Student: The target is thiamine biosynthesis protein ThiS from Dyella: MGGRARRCRCIARRRAGRCLRQRPSGRVPALRECPMKVRINLFGALRDADASGYIELEVPEPCTIGELRELLRDHLRTYAPHISVGLVQRSAFASNDEILHNHRLLPEHGQIAILPPVSGG

The starting binder is this nanobody: QVQLAESGGGLVQPGGSLRLSCSASGGFDGILMTGWYRQAPGKQRELVASIFSNGGGGTNYADSVKGRFTISRDNVEKRVYLEMNNLKPEDTAVYYCNALYDYRFYWGQGTQVTVSS

Predicted complex (target, then binder):
Amino acid sequence: MGGRARRCRCIARRRAGRCLRQRPSGRVPALRECPMKVRINLFGALRDADASGYIELEVPEPCTIGELRELLRDHLRTYAPHISVGLVQRSAFASNDEILHNHRLLPEHGQIAILPPVSGG
Amino acid sequence: QVQLAESGGGLVQPGGSLRLSCSASGGFDGILMTGWYRQAPGKQRELVASIFSNGGGGTNYADSVKGRFTISRDNVEKRVYLEMNNLKPEDTAVYYCNALYDYRFYWGQGTQVTVSS
């Protein structure tokens, strides 16, 4: 029981899915802040989502790729609504050395790429 | 398919410098990410540095090489470089490049770097 307060829990909202929720009072219960940062590098049509070429999110630790996909979709609905929801669903995620399917965990270092569908090359 | 080739390895004294180069047999412009890895005898292969081609040039470095190594991508020369400065004996390893192309990862054959007095 003791010491569990350091383990954060993300509060997922149906629409937002973000882990950065804080109470209006500014005080944070022990079980609310826990996220790791992930940088999602954008390629192809997804580059139109952010001029910087990447999106940073705070996500639970651990976080699956499927959970990241949902959080990214929620982020884009707010900040880049011109990006099709279907595009994110059809896109693949990659670490430095492999394609990551939805059941896989995010890399510890917090960098990942999202690769939209493209014609064979 | 793409085939990768590393060059620039060799023997160098501690404190010295080397520059590794990774080239591709066509398809360079389609490479979305390149990484440098190294494997010392008896050790697991480890990521040294990586670079994304997404215009922001996002880079990632192993803690052990931060401040000493620099990865860069040259779209004119069509190469990815690893500039290695202030080399130490613990940097001795075979260095491999990899590349993400067409949703697949490709690997070079490796180049030996030996740091020895």

Tutor: All structures and changes in binding discussed here are computed predictions, not laboratory measurements.

Student: Numbering sequentially along each chain, are the binder mutations Asn54Phe, Tyr101His and Tyr103Gln a help, a hindrance or neither?

Tutor: A large predicted hindrance, with no reliable pose. Originally, Asn54 in CDR2 hydrogen-bonds to target Asn41 and the Gly53 backbone, which phenylalanine's side chain cannot do. Tyr103 in CDR3 rests against target Ala92, Leu115 and Val118, a nonpolar patch that probably suits a ring better than glutamine. Tyr101 has no steady contact. The blame cannot be divided, and the starting design remains the current lead.

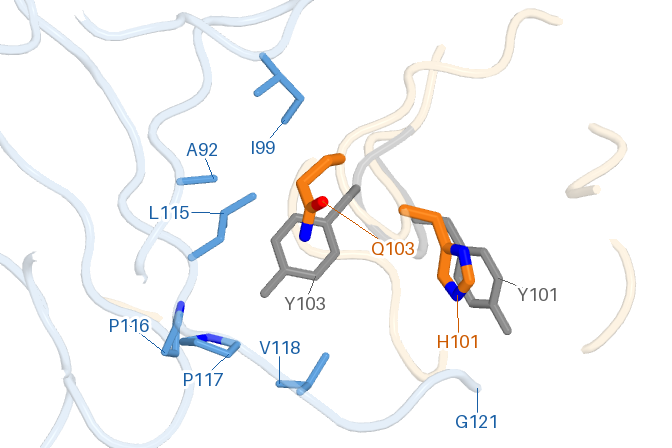
Tyr103Gln and Tyr101His overlaid on the earlier pose near target Ala92, Leu115 and Val118, with old side chains gray, new ones orange and target residues blue. The close-ups each come from a single predicted structure, whose polar contacts are dashed; only those that persist from model to model count as bonds in the text.

Student: Verdict on Met33Asp with Asn54Leu?

Tutor: Strongly detrimental in the prediction, which cannot place the binder with confidence. Met33 in CDR1 lies against target Asn96, and aspartate would put a charge there. Leucine is about the size of Asn54 but lacks its hydrogen-bonding amide. Either could be responsible.

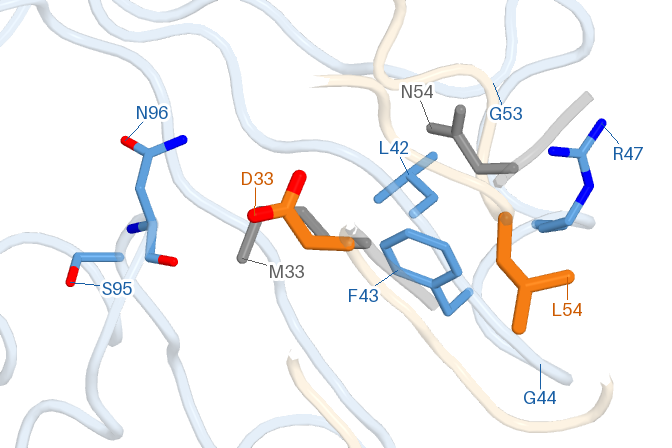
Asn54Leu and Met33Asp overlaid on the earlier pose, near target Phe43, Gly53 and Asn96.

Student: Does Phe105Trp lose or gain affinity relative to the current lead?

Tutor: It loses predicted affinity. Both rings at this CDR3 position lie along target loop residues Asn96, Asp97 and Glu98, and tryptophan adds a hydrogen bond to the Asp97 backbone. However, binder Tyr37, Leu47 and Ser50 all lose contacts with target Asn96. The bulkier ring may unseat the loop, so we keep phenylalanine.

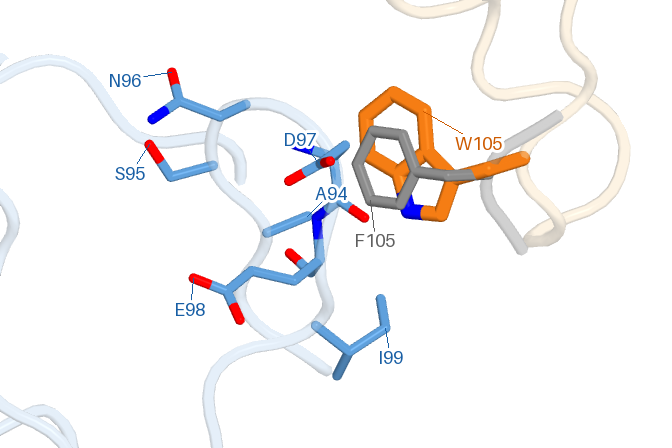
Phe105Trp beside target Asn96, Asp97 and Glu98.

Student: What would you expect from Phe52Trp, Leu100Val and Phe105Val together?

Tutor: Expect much weaker binding, with no trustworthy pose. In the current lead, Phe52 in CDR2 covers target Asn41, Phe43 and Ala113, while Leu100 in CDR3 meets target Leu115. The valines may be too short to reach what Leu100 and Phe105 touch. Tryptophan's own effect cannot be separated out.

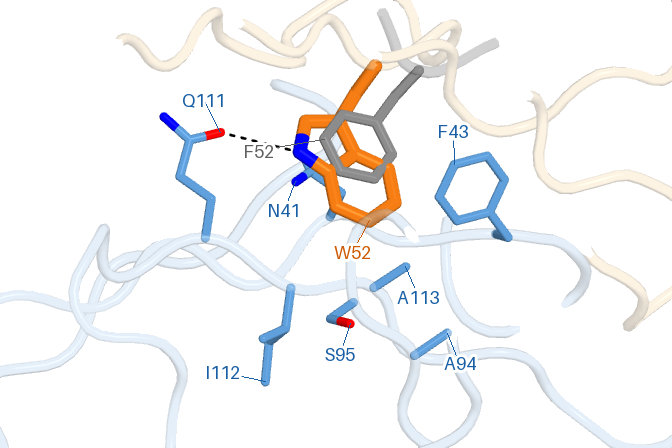
Phe52Trp with target Asn41, Phe43 and Ala113.

Student: Does Ser53Phe help, hinder or do neither?

Tutor: It is predicted to help, and becomes the current lead. Both serine and phenylalanine at this CDR2 position only graze target Phe43, and binder Asn54 even loses its hydrogen bond to target Asn41. The contacts don't explain the gain.

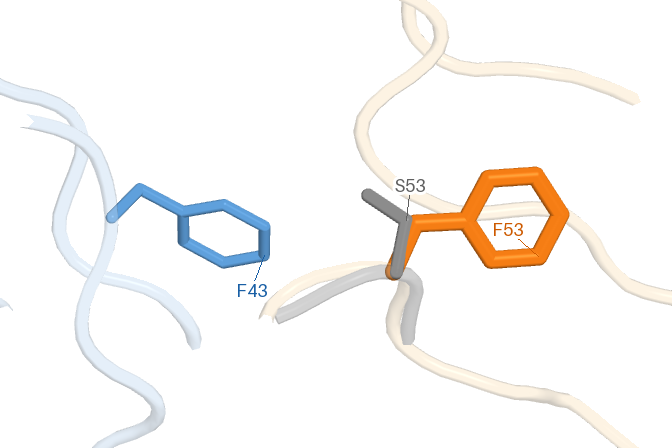
Ser53Phe near target Phe43.

Student: Your verdict on Met33Leu?

Tutor: Detrimental, as modelled, so Met33 stays. Methionine presses against target Asn96, whereas leucine only brushes Ser95, Asn96 and Ala113. A new hydrogen bond from the binder's Asn54 backbone to target Arg47 does not make up for it. The longer, flexible methionine probably reaches the loop more easily than a branched side chain.

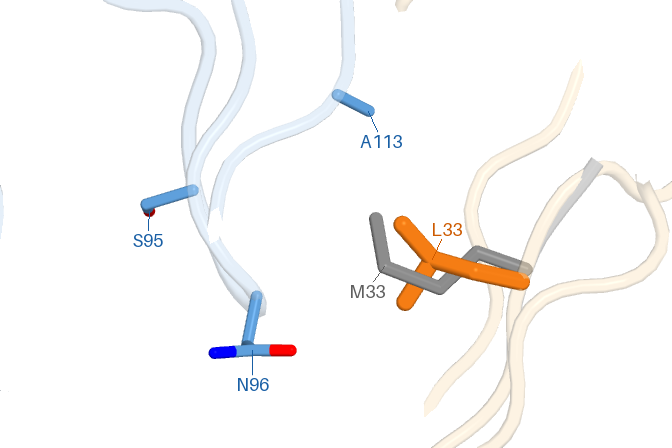
Met33Leu with target Ser95, Asn96 and Ala113.

Student: Is affinity lost or gained with Leu32Ile and Phe105Tyr?

Tutor: Predicted affinity rises, and both enter the current lead. In CDR1, Ile32 touches target Phe43 and Leu115 just as leucine does. Tyr105 keeps the old ring's contacts, reaches target Ile99 and hydrogen-bonds to the backbones of Ser95 and Glu98. Binder Met33 and Phe52 gain contacts, while Tyr37, Asn54 and Leu100 each lose one. Tyrosine's added hydroxyl, well suited to exposed backbone, is a plausible cause, but the pair isn't separated.

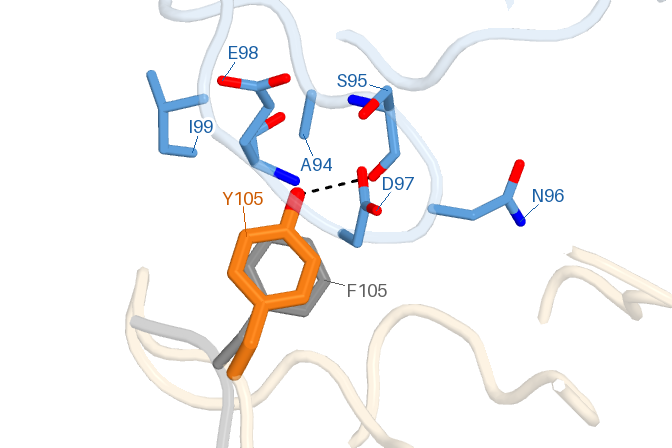
Phe105Tyr along the target loop, including Ser95, Glu98 and Ile99.

Student: What should I expect from Ile32Gly with Ser50Gly?

Tutor: Expect weaker binding, so neither is kept. Gly32 gives up target Leu115 and scarcely reaches Phe43, while Gly50 in CDR2 loses serine's hydrogen bond to target Asn96. Framework Tyr37 gains hydrogen bonds to the target's Asn96 and Asp97 backbones, but these apparently don't repay the removal of two side chains.

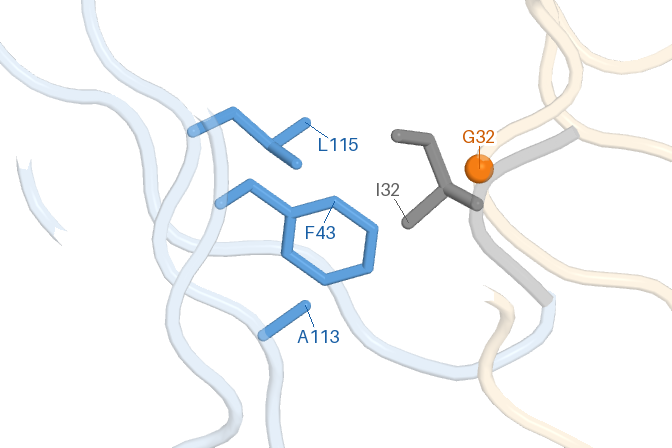
Ile32Gly with target Phe43 and Leu115.

Student: Are Asn54Tyr, Thr59Ile and Tyr105Pro a help or a hindrance, if either?

Tutor: A major hindrance in the prediction, leaving no dependable pose. Tyrosine may be too large for the spot where Asn54 bonds to target Asn41 and Gly53. Proline removes the aromatic ring at 105 and constrains the backbone. Thr59 in CDR2 bonds to target Gln111 through its backbone, which isoleucine could in principle still do.

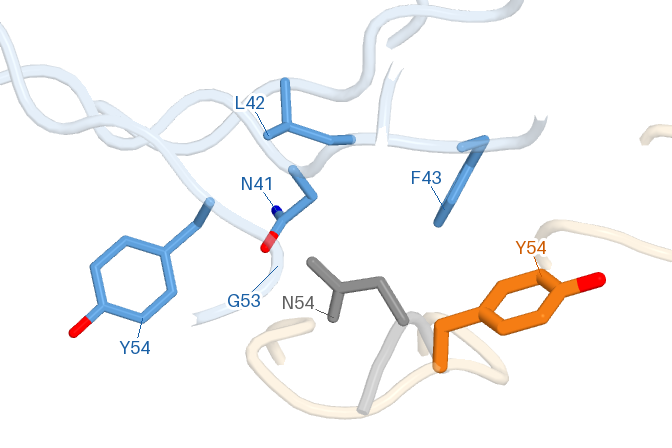
Asn54Tyr near target Asn41, Phe43 and Gly53.

Student: And the verdict on Phe52Ile with Tyr105Met?

Tutor: Predicted to be very detrimental, with no settled pose. In the current lead, Phe52 spans target strand residues Asn41, Gln111, Ile112 and Ala113, and Tyr105 lines the loop from Ser95 to Ile99. Both replacements are hydrophobic, but neither offers a broad, flat face, and methionine has no hydroxyl. Greasiness alone seems insufficient.

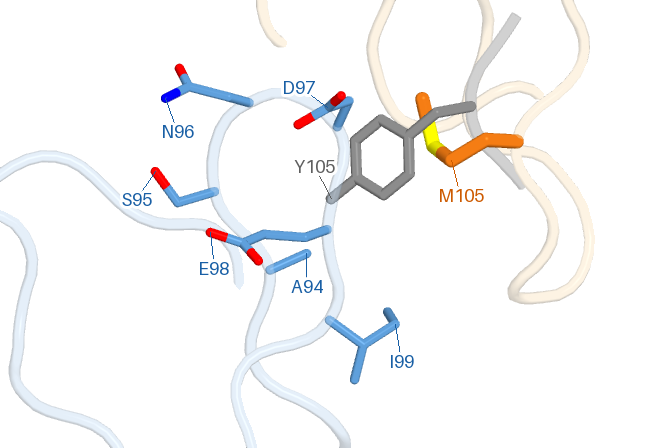
Tyr105Met beside the target loop from Ala94 to Ile99.

Student: Do Phe52Tyr and Tyr105His raise or lower affinity?

Tutor: They lower predicted affinity sharply, and the pose becomes uncertain. Both positions keep rings, but histidine may be too short to reproduce tyrosine's bonds to the target's Ser95 and Glu98 backbones. Tyr52 also adds a polar group over the target's strands. Either or both may be costly.

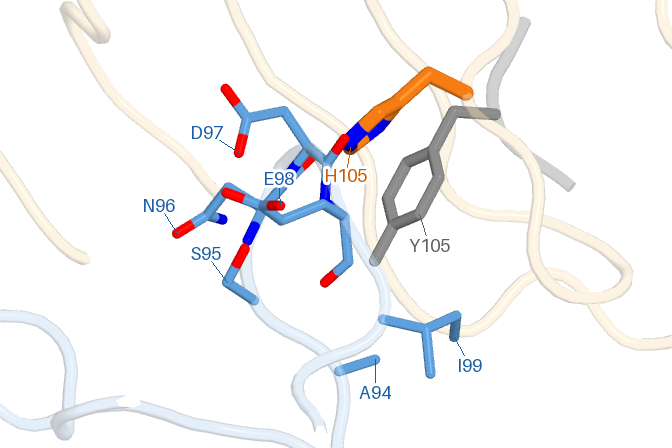
Tyr105His overlaid on the earlier pose, near target Ser95, Asn96 and Glu98.

Student: What would you expect if Phe52Tyr were paired with Leu100Phe?

Tutor: Expect far weaker binding. Tyr52 trades target Ile112 for Phe43, keeping Asn41, Gln111 and Ala113. Phe100 sits against target Ala94, Ile99 and Leu115, where leucine makes only glancing contact. Target Ile99 shifts from binder Tyr105 to Tyr103. The contacts hardly account for so large a drop, and the current lead stands.

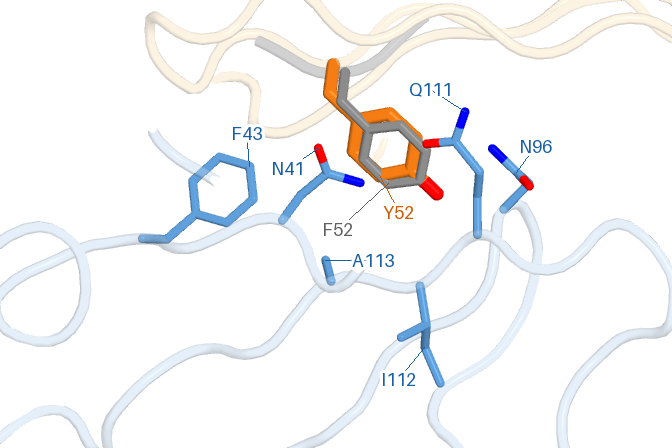
Phe52Tyr with target Asn41, Phe43, Gln111 and Ala113.

Student: Help, hindrance or neither for Phe53Leu, Asn98Asp and Tyr105Asn?

Tutor: A severe predicted hindrance, without a credible pose. Asn98 in CDR3 hydrogen-bonds to the target's Asn96 backbone. Aspartate cannot donate such a bond and brings negative charge near target Asp97 and Glu98. Asn105 gives up the ring along that loop, and Leu53 replaces a residue that helped earlier. All three are suspects.

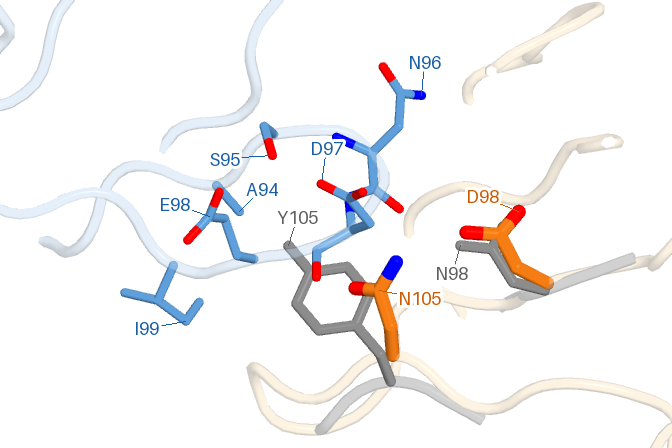
Tyr105Asn and Asn98Asp overlaid on the earlier pose, near target Asn96, Asp97 and Glu98.

Student: Verdict on Tyr103Thr with Tyr105Phe?

Tutor: Highly detrimental, by the prediction. Tyr103 rests on target Leu115 and bonds to the Pro116 backbone, while threonine only skims Ile99 and Leu115. Phe105 keeps target Asn96, Asp97 and Glu98 but loses Ile99 and both backbone hydrogen bonds. This fits a role for the hydroxyl at 105, though the lost ring at 103 may matter as much.

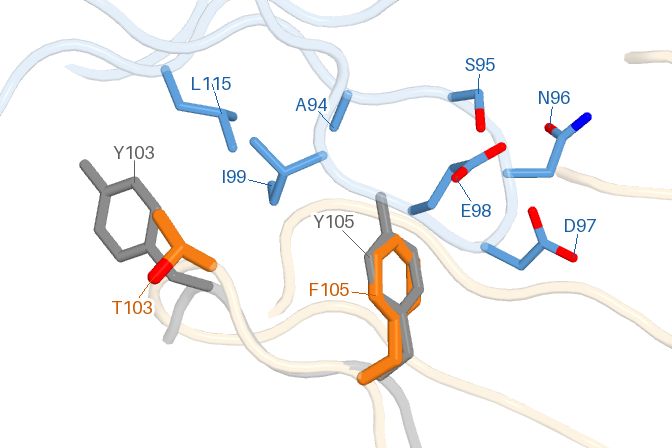
Tyr105Phe and Tyr103Thr with target Ser95, Glu98, Ile99 and Leu115.

Student: Does the variant with Asn54Ile and Thr59Tyr lose or gain affinity?

Tutor: It loses a great deal of predicted affinity. Ile54 still touches target Asn41 and Phe43, but the hydrogen bonds to Asn41 and Gly53 disappear. Tyr59 loses the backbone bond to target Gln111, and binder Met33 slips off target Ala94. Lost hydrogen bonds along this stretch of CDR2 are a likely explanation.

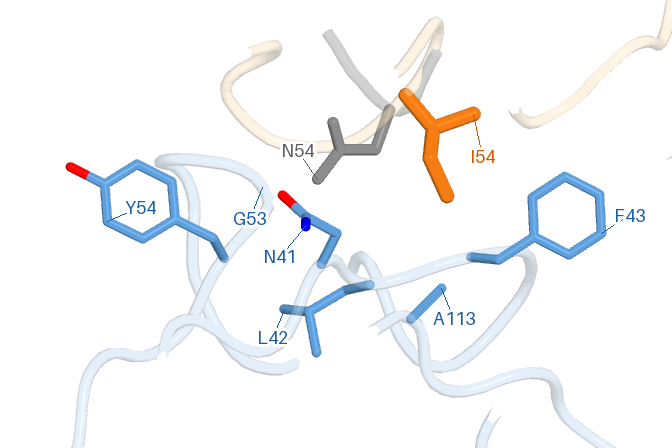
Asn54Ile with target Asn41, Phe43 and Gly53.

Student: What would you expect from Ile32Leu, Phe52Trp and Tyr103Phe?

Tutor: Expect stronger binding, and all three join the current lead. Leu32 keeps target Phe43 and Leu115. Trp52 retains target Asn41 and Ala113, exchanging Gln111 and Ile112 for Phe43 and Ser95. Phe103 drops the bond to target Pro116 but adds Ala92 to its Leu115 contact, while binder Met33 loses target Ala94 and Ser95.

The larger ring may usefully bridge the target's strands and loop, though no single mutation can take the credit. Since Trp52 is tolerated here, the valines look the likelier problem in round four.

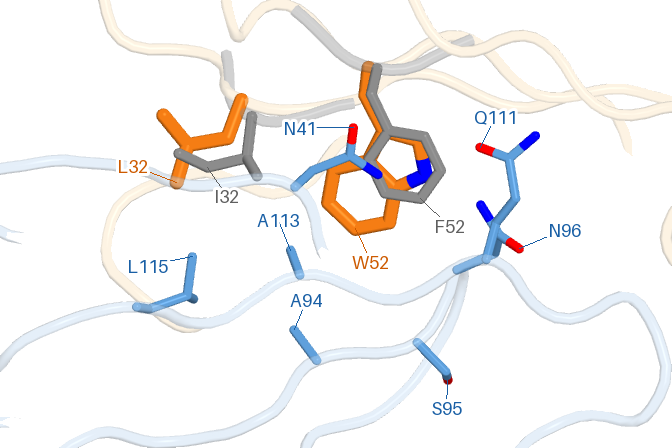
Phe52Trp and Ile32Leu with target Asn41, Ser95, Ala113 and Leu115.

Student: Would Trp52Ser help, hinder or make no difference?

Tutor: It is predicted to hinder greatly, leaving no convincing pose. Serine is far too small to cover target Asn41, Phe43, Ser95 and Ala113 as tryptophan does. Because this mutation comes alone, it directly supports the importance of position 52.

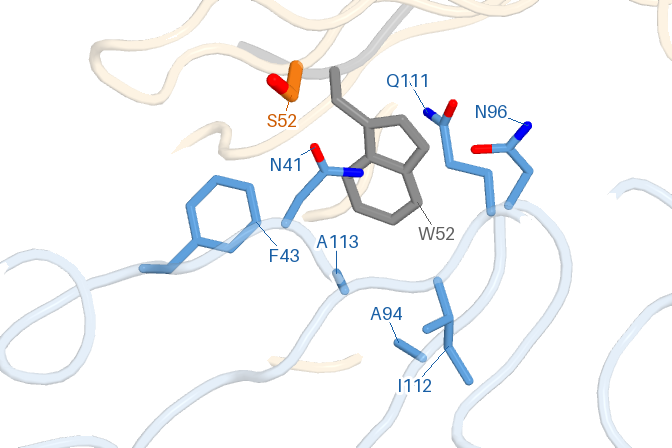
Trp52Ser near target Asn41, Phe43 and Ala113.

Student: Which design is best overall?

Tutor: The one from round sixteen: QVQLAESGGGLVQPGGSLRLSCSASGGFDGILMTGWYRQAPGKQRELVASIWFNGGGGTNYADSVKGRFTISRDNVEKRVYLEMNNLKPEDTAVYYCNALYDFRYYWGQGTQVTVSS

It carries Phe52Trp, Ser53Phe, Tyr103Phe and Phe105Tyr, with position 32 back to leucine. It is predicted to bind far better than the starting design, with a confidently modelled interface.

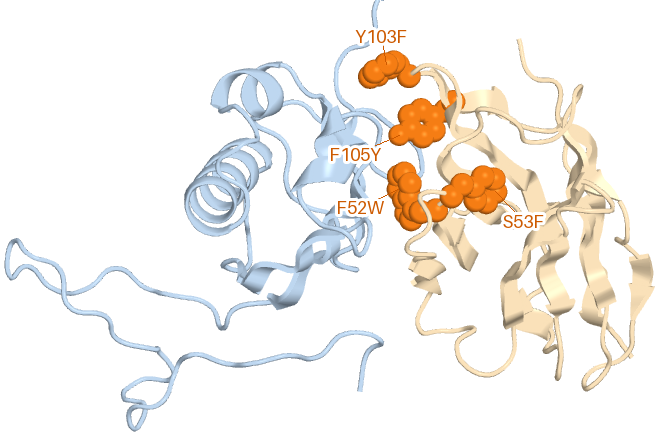
The final complex, with the target pale blue, the binder pale orange and side chains that differ from the start as orange spheres.

Student: So what does this target want from a binder?

Tutor: The predictions favor a large aromatic at binder position 52, over target Asn41, Phe43 and Ala113, and tyrosine at 105, bonding to the backbone of the target's Ser95 to Ile99 loop. Binder Met33, Ser50 and Asn98 gather around target Asn96, with framework Tyr37, Leu47 and Trp107 supporting that loop. On the nonpolar side, they favor leucine or isoleucine at 32 against target Phe43 and Leu115, and a ring at 103, where the hydroxyl seems dispensable. They also favor keeping the hydrogen bonds of binder Asn54 and Thr59, and phenylalanine at 53, for unclear reasons.

They disfavor shrinking the side chains at 52, 103 or 105, putting tryptophan at 105, replacing Asn54 with something hydrophobic, and placing aspartate near the target's acidic loop. Most of these warnings come from combined mutations, so the evidence is clearest against serine at 52, tryptophan at 105 and leucine at 33, each tried alone.